# Editing a minibinder against an RpiB/LacA/LacB family sugar-phosphate isomerase

Target sequence: MKIALMMENSQADKNAVVLEQLNTVALPLNHDVHNVGMSDSNDHHLTYIHLGIMASILLNSKAVDFVVAGCGTGQGAMMSLNVHPGVVCGYCLEPSDAFLFNQINNGNALALAFAKGYGWGAELNVRYIFEKAFSGYSW

Starting binder: SEEERRKKELEKIVERKVRQMRESGMPPEQVEEIKELMKRIFPLAVDRNVSVEEVDEEFEEYIKRR

Computed backbone of the complex, before any changes:
């Protein structure tokens, strides 16, 4: 599976940690990860509105199979992605959100909050979200 | 060298689309915005060996809706 990571400009400084957690989960499962969003504090030109546009084009063209997006609260990313036909984005704050979304709604994108609730241990929470999203477990 | 050939092809596609947007009278700031999006998206099509034409068609549909 090819996964695109799309960090919003306000959260670019967290991209390296988030990308590391995504790779930790995805590589053993033979999933490819590509960072297309903001990668560091010098890369800050695109907003959550642009994330929706990129996700729509990448998913509908089949260039990627799944999108991980996010902003400070995650809601802007979720709304921006979901306005596009062909995108089914789930809002995830914790691992059970990702598991249930995958099992019930069979979506192709997640929207995470990278400021709200992002404190000590947040990288573990994010890793567990990715584990439940990409484990391939079926109900 | 195939990677270099694909990069040059992508650059030409981006340049062509930028020219088309400018000639259509699109505001310069919107042209730069779309150019930045293309630069992030088109390399994924190349790396996946997915049809660049399909990605380009989705972009054309996006531009038409705006």

All structures and binding outcomes here were predicted by computation, and none was measured.

## E33Y/R40F/D47L/E58N

This mutant ranked worse than the starting design, which remained the template, the best design so far. In the template, binder E33 hydrogen-bonded to target H50, while binder R40 formed a salt bridge with target D43 and hydrogen bonds to the target backbone at V36 and G37. Phenylalanine cannot make those bonds, a possible cause, but the mutant could not be placed reliably.

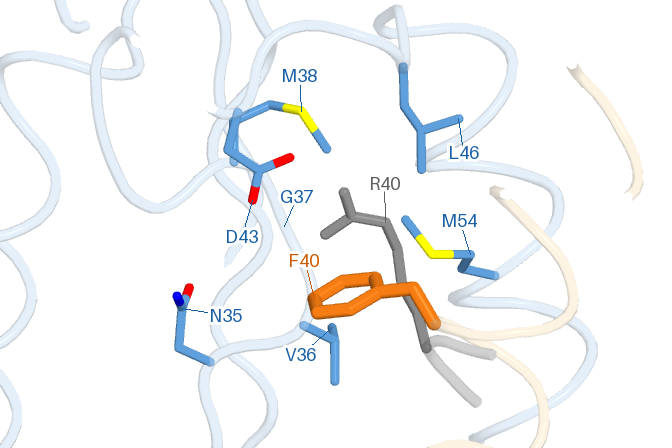
R40F overlaid on the template's pose near target V36, G37 and D43, with the old side chain gray, the new one orange and target residues blue. These views use one predicted model apiece and draw its polar contacts as dashes; the text counts only contacts that most of the models share.

## E33D/I41W/L44M/R65P

These edits were predicted to be harmful. Binder I41 had rested against target M54, I57 and L58, and binder L44 against target H34, V36 and L58. Tryptophan may have crowded this largely hydrophobic patch, and proline may have disturbed the binder's third helix, but no dependable pose emerged to check either idea.

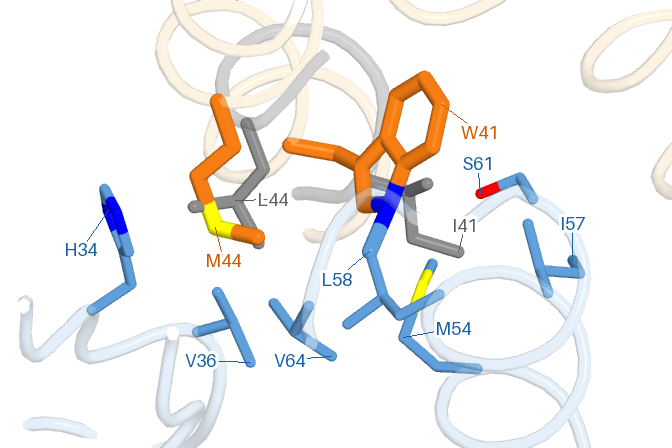
L44M and I41W near target H34, M54, I57 and L58.

## R40K/R48V/E54A/Y62F

The mutant ranked about level with the template and was not kept. Binder K40 retained the salt bridge to target D43 without arginine's backbone hydrogen bonds, and binder F62 still touched target I53. Binder V48 gave up a salt bridge to target D65, suggesting that this pairing was dispensable.

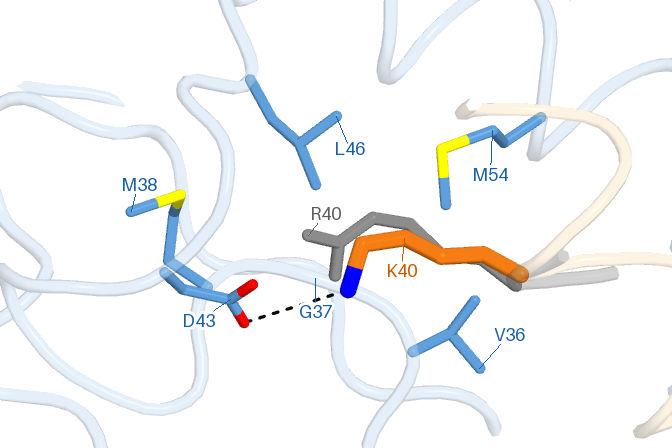
R40K near target D43, L46 and M54.

## D47F/R48L/N49D

A large predicted gain made this mutant the template. Binder R48 had contacted target K2 and D65, whereas L48 lay against target H34. Binder F47 and D49 made no lasting contact. Elsewhere, binder R40 reached target M38, and binder Y62 replaced F59 against target I57. These modest changes did not readily explain so large a gain.

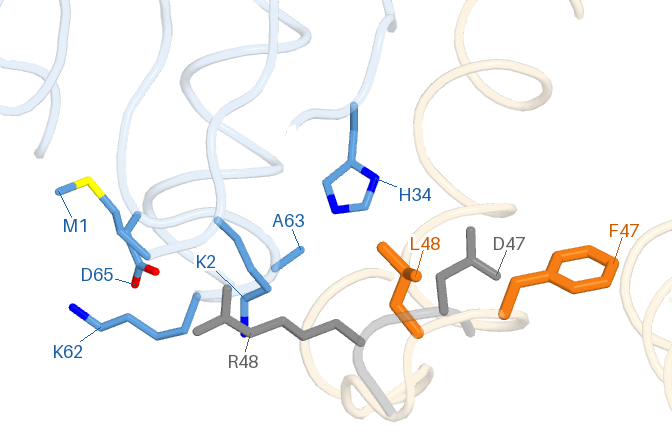
R48L and D47F near target K2, H34 and D65.

## D49N/Y62W

This pair scored below the template and was dropped. Binder position 49 stayed off the target. Binder Y62 had touched target I53 and I57, while W62 reached only I53. That lost packing may have mattered in this setting, although the two edits were not separated.

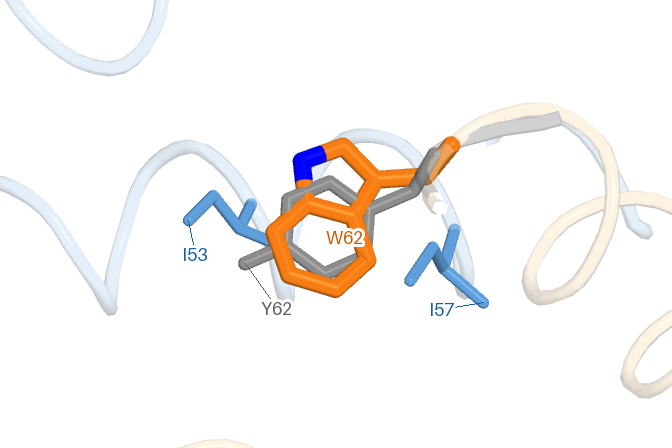
Y62W beside target I53 and I57.

## R40E/I41K/E54F/R65V

The outcome was a predicted loss, and the binder adopted a different pose. Its E40 held none of arginine's contacts, and its K41 kept target I57 but lost M54 and L58. Plausibly, glutamate was repelled by target D43, while charged lysine suited the hydrophobic patch poorly.

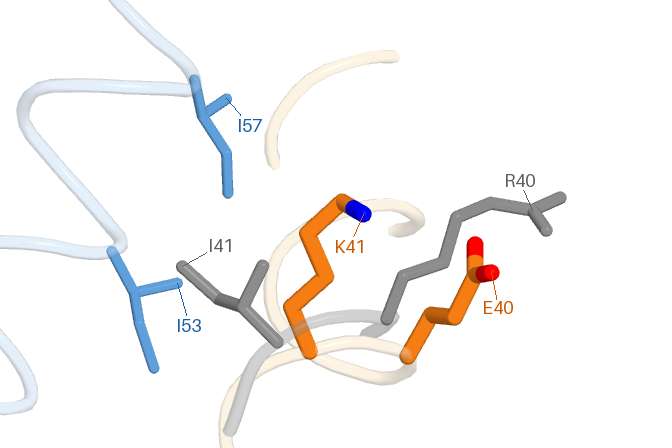
R40E and I41K near target I53 and I57, with the template overlaid on the mutant's pose.

## L37I/V50S/Y62W/I63L

This mutant ranked better and became the template. Binder I37 kept target H50 and I53 but lost L46 and M54, and binder S50 lost valine's packing against target A63. Binder W62 again missed target I57, but binder F59 regained it, perhaps compensating. Binder L63 made no stable contact. With packing mostly lost, the improvement had no clear explanation.

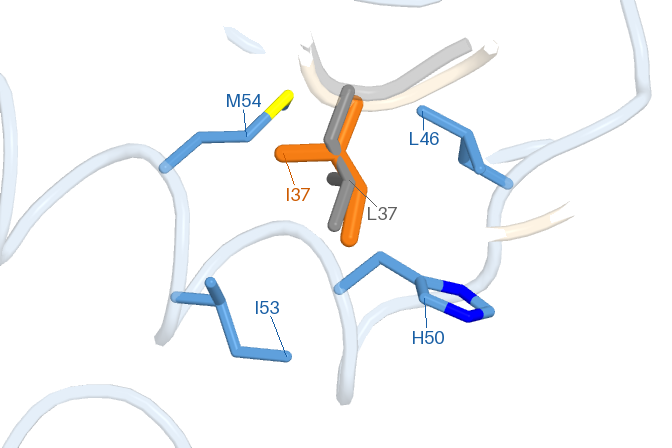
L37I near target L46, H50, I53 and M54.

## P43G/E61A

Together these edits were predicted to be helpful, and both were carried forward. Neither position steadily touched the target, before or after. Removing proline from the binder's second helix may have let it settle differently: binder I37 gained target M54 and binder F47 gained target H34, while binder R40 and L48 lost target M38 and H34, respectively.

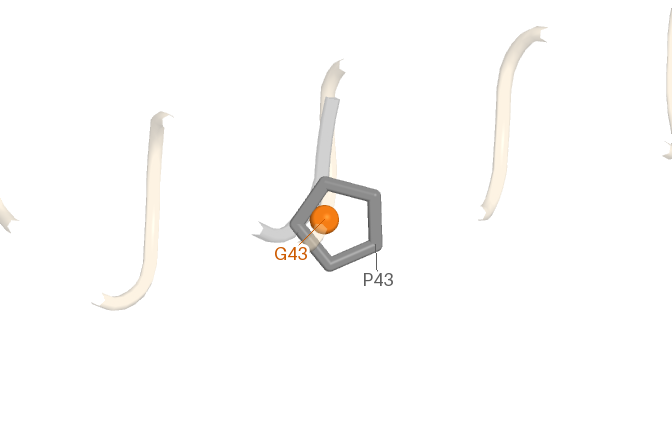
P43G, with no target residue close enough to draw.

## R40V/I41M/V55L/F59M

This mutant scored far below the template. Binder M41 and M59 preserved their predecessors' contacts, and binder L55 added target I57. Binder V40, however, only grazed the target. Losing arginine's salt bridge, backbone hydrogen bonds and packing was the likeliest cause, since valine is short and uncharged.

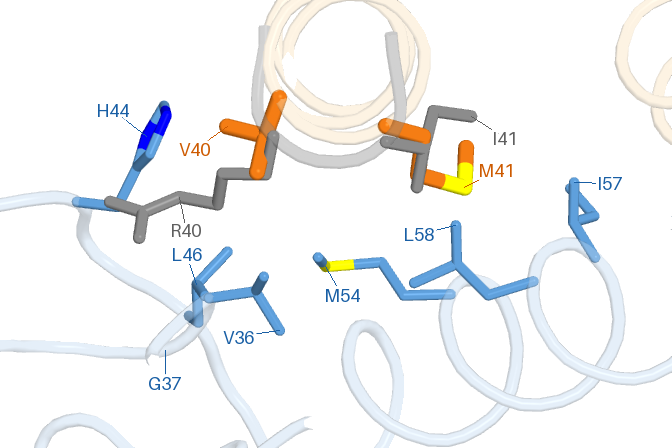
R40V and I41M near target V36, M54, I57 and L58.

## R40K/E54H

These edits were predicted to be harmless but brought no gain, so the template stayed. Binder K40 kept the salt bridge to target D43 and the hydrogen bond to the target G37 backbone. Binder H54 touched target S61, as glutamate had. Again, a long, positive side chain seemed an adequate substitute for arginine.

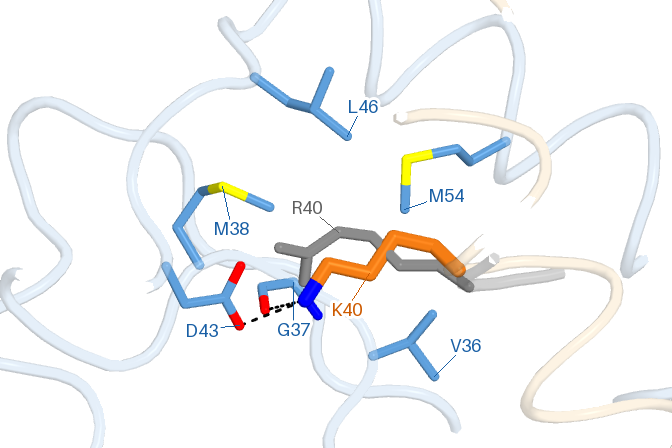
R40K near target V36, G37, M38 and D43.

## E15A/P27S/E32A

The ranking hardly moved, and the edits were set aside. They lay in the binder's first helix, a loop and its second helix, respectively. None of the old or new residues engaged the target consistently, which probably explained the tolerance.

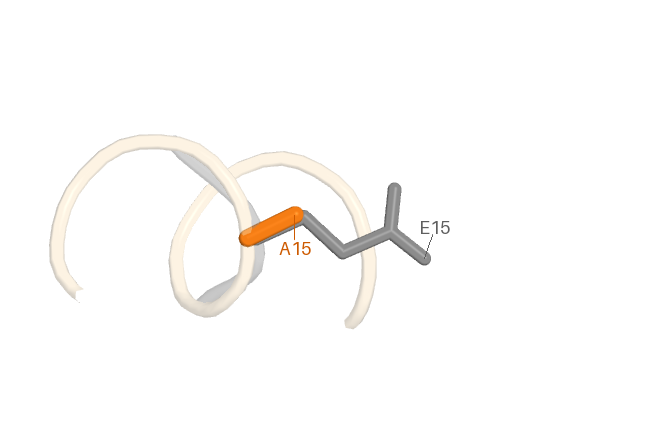
E15A, with no target residue within drawing range.

## I37V/R40E/L48M/F59I

A large predicted loss followed these edits. The pose shifted, leaving binder V37, E40 and M48 without stable contacts, although binder I59 still met target I57. Binder I37 had covered target H50, I53 and M54. Reversing the charge opposite target D43 was again a plausible cause, perhaps compounded by the smaller valine.

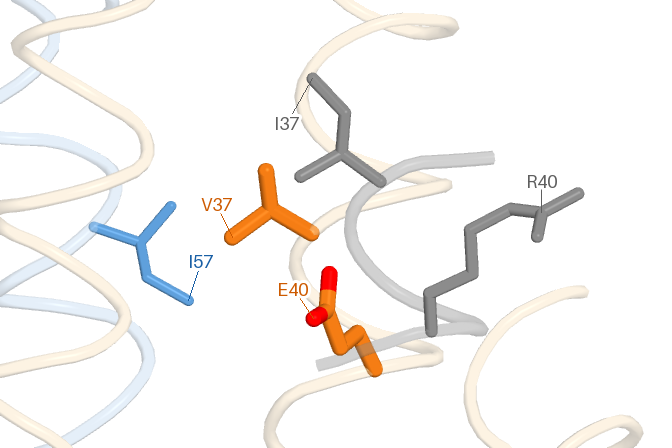
R40E and I37V with target I57, the template overlaid on the mutant's pose.

## R40Y/W62Y

The pair ranked worse than the template. Binder Y40 lay against target V36, M38, L46 and M54 and hydrogen-bonded to target D43, while binder Y62 added target I57. Packing therefore remained ample, suggesting that a neutral hydrogen bond could not replace arginine's salt bridge and backbone bonds.

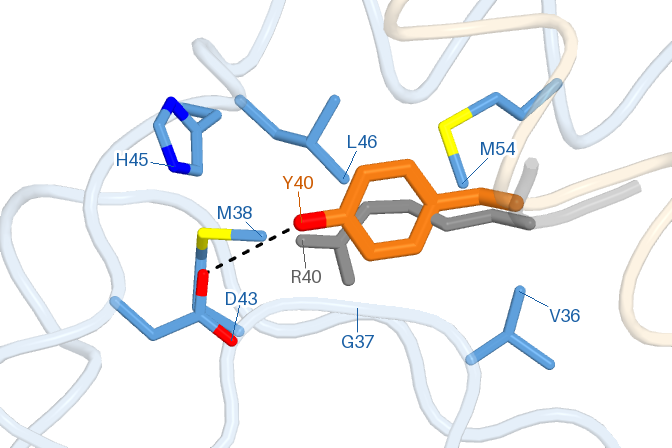
R40Y near target V36, M38, D43, L46 and M54.

## I37F/L44Y/S51V/E58T

This combination was predicted to be very harmful, and it yielded no trustworthy pose. Aromatic rings may have been too bulky where binder I37 had met target H50, I53 and M54, and binder L44 had met target H34 and L58. Shortening binder E58 could also have cost contacts with target I57, N60 and S61.

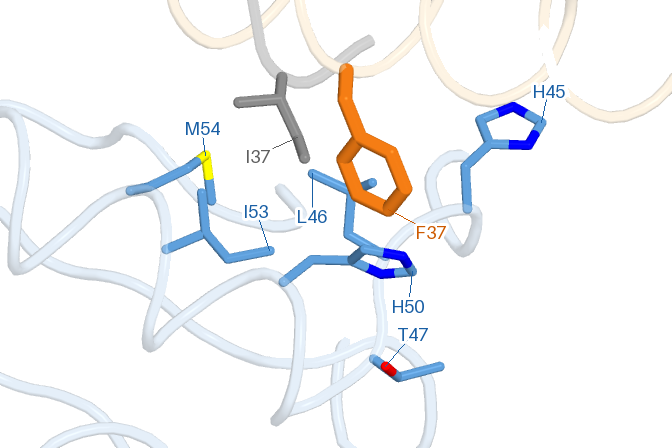
I37F overlaid on the template's pose near target H50, I53 and M54.

## E15K/L44A/F47D/K64R

The mutant scored about even with the template and was not adopted. Binder A44 still touched target H34 and L58, and binder D47 hydrogen-bonded to that histidine. Binder positions 15 and 64 remained off the interface. Binder L48 gained target K2 and D32 while binder I37 lost target I53 and M54, changes that may have offset each other.

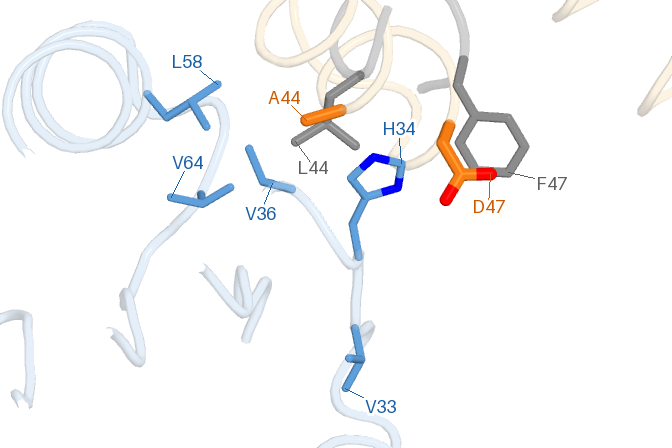
L44A and F47D near target H34, V36 and L58.

## R40W/F59W/W62M

These edits ranked far worse, with no reliable placement on the target. Binder F59 and W62 had covered target I57 and I53, respectively. Tryptophan at binder position 40 removed the charge that paired with target D43, and either new ring may have been hard to accommodate.

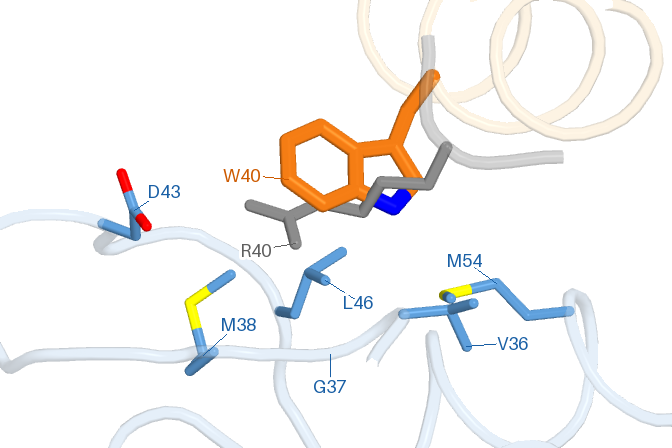
R40W near target V36, G37, D43 and M54.

## P27S/E36G/L44A/V46I

This mutant scored above the template and replaced it. Binder A44 kept target H34 and L58, while binder L48 gained packing against target K2 and D32 and a backbone hydrogen bond to that lysine. Binder G36 only brushed target L46, and binder S27 and I46 made no lasting contact. Binder I37 lost target I53 and M54, and binder R40 lost its bond to target G37.

Both mutants containing L44A showed the new L48 contacts, so alanine may have let that end of the helix approach more closely. The earlier one only tied, however, so these contacts alone did not explain the gain.

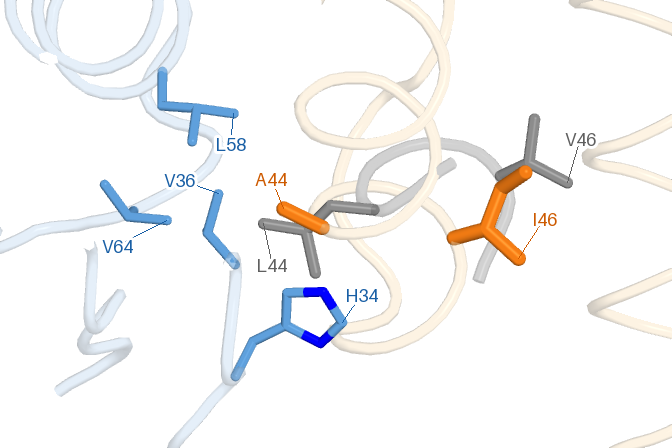
L44A and V46I near target H34, V36, L58 and V64.

## The resulting design

The last mutant was the best overall and ranked far better than the start, with a confidently predicted interface. It carried P27S/E36G/L37I/P43G/L44A/V46I/D47F/R48L/N49D/V50S/E61A/Y62W/I63L.

Final sequence: SEEERRKKELEKIVERKVRQMRESGMSPEQVEEIKGIMKRIFGAAIFLDSSVEEVDEEFEAWLKRR

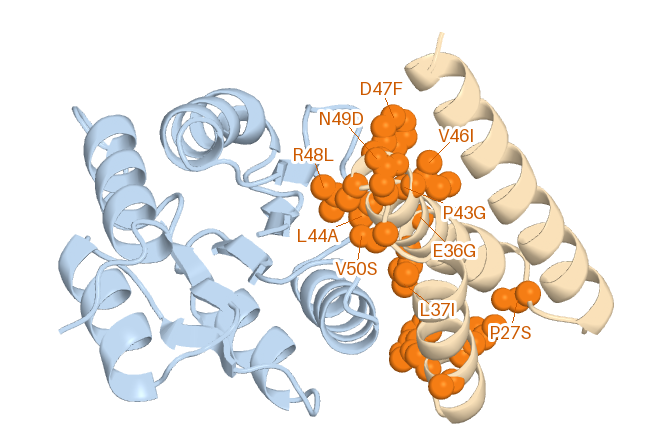
The whole final complex, with the target pale blue, the binder pale orange and side chains that differ from the start as orange spheres.

## What this target wants from a binder

The predictions favored a long, positive side chain at binder position 40, pairing with target D43 and reaching the nearby backbone. Arginine or lysine served, while every mutant with an acidic, aromatic or short residue there ranked worse. They also favored binder I41 against target M54, I57 and L58, with leucine or isoleucine at binder position 37 beside target H50.

Farther along the second helix, the preferred design placed binder A44, F47 and L48 around target H34, and the loop residue S50 hydrogen-bonded to target K2 and the target A63 backbone. On the third helix, binder F59 and an aromatic residue at 62 covered target I57 and I53. Binder E33 bonded to target H50, and binder E58 lay against target I57, N60 and S61.

Besides losing the positive charge at binder position 40, the predictions discouraged large rings at 37, 41 or 44, a charge at 41, and replacing E33, E58 or F59. Because edits always came in groups, each of these preferences remained an inference.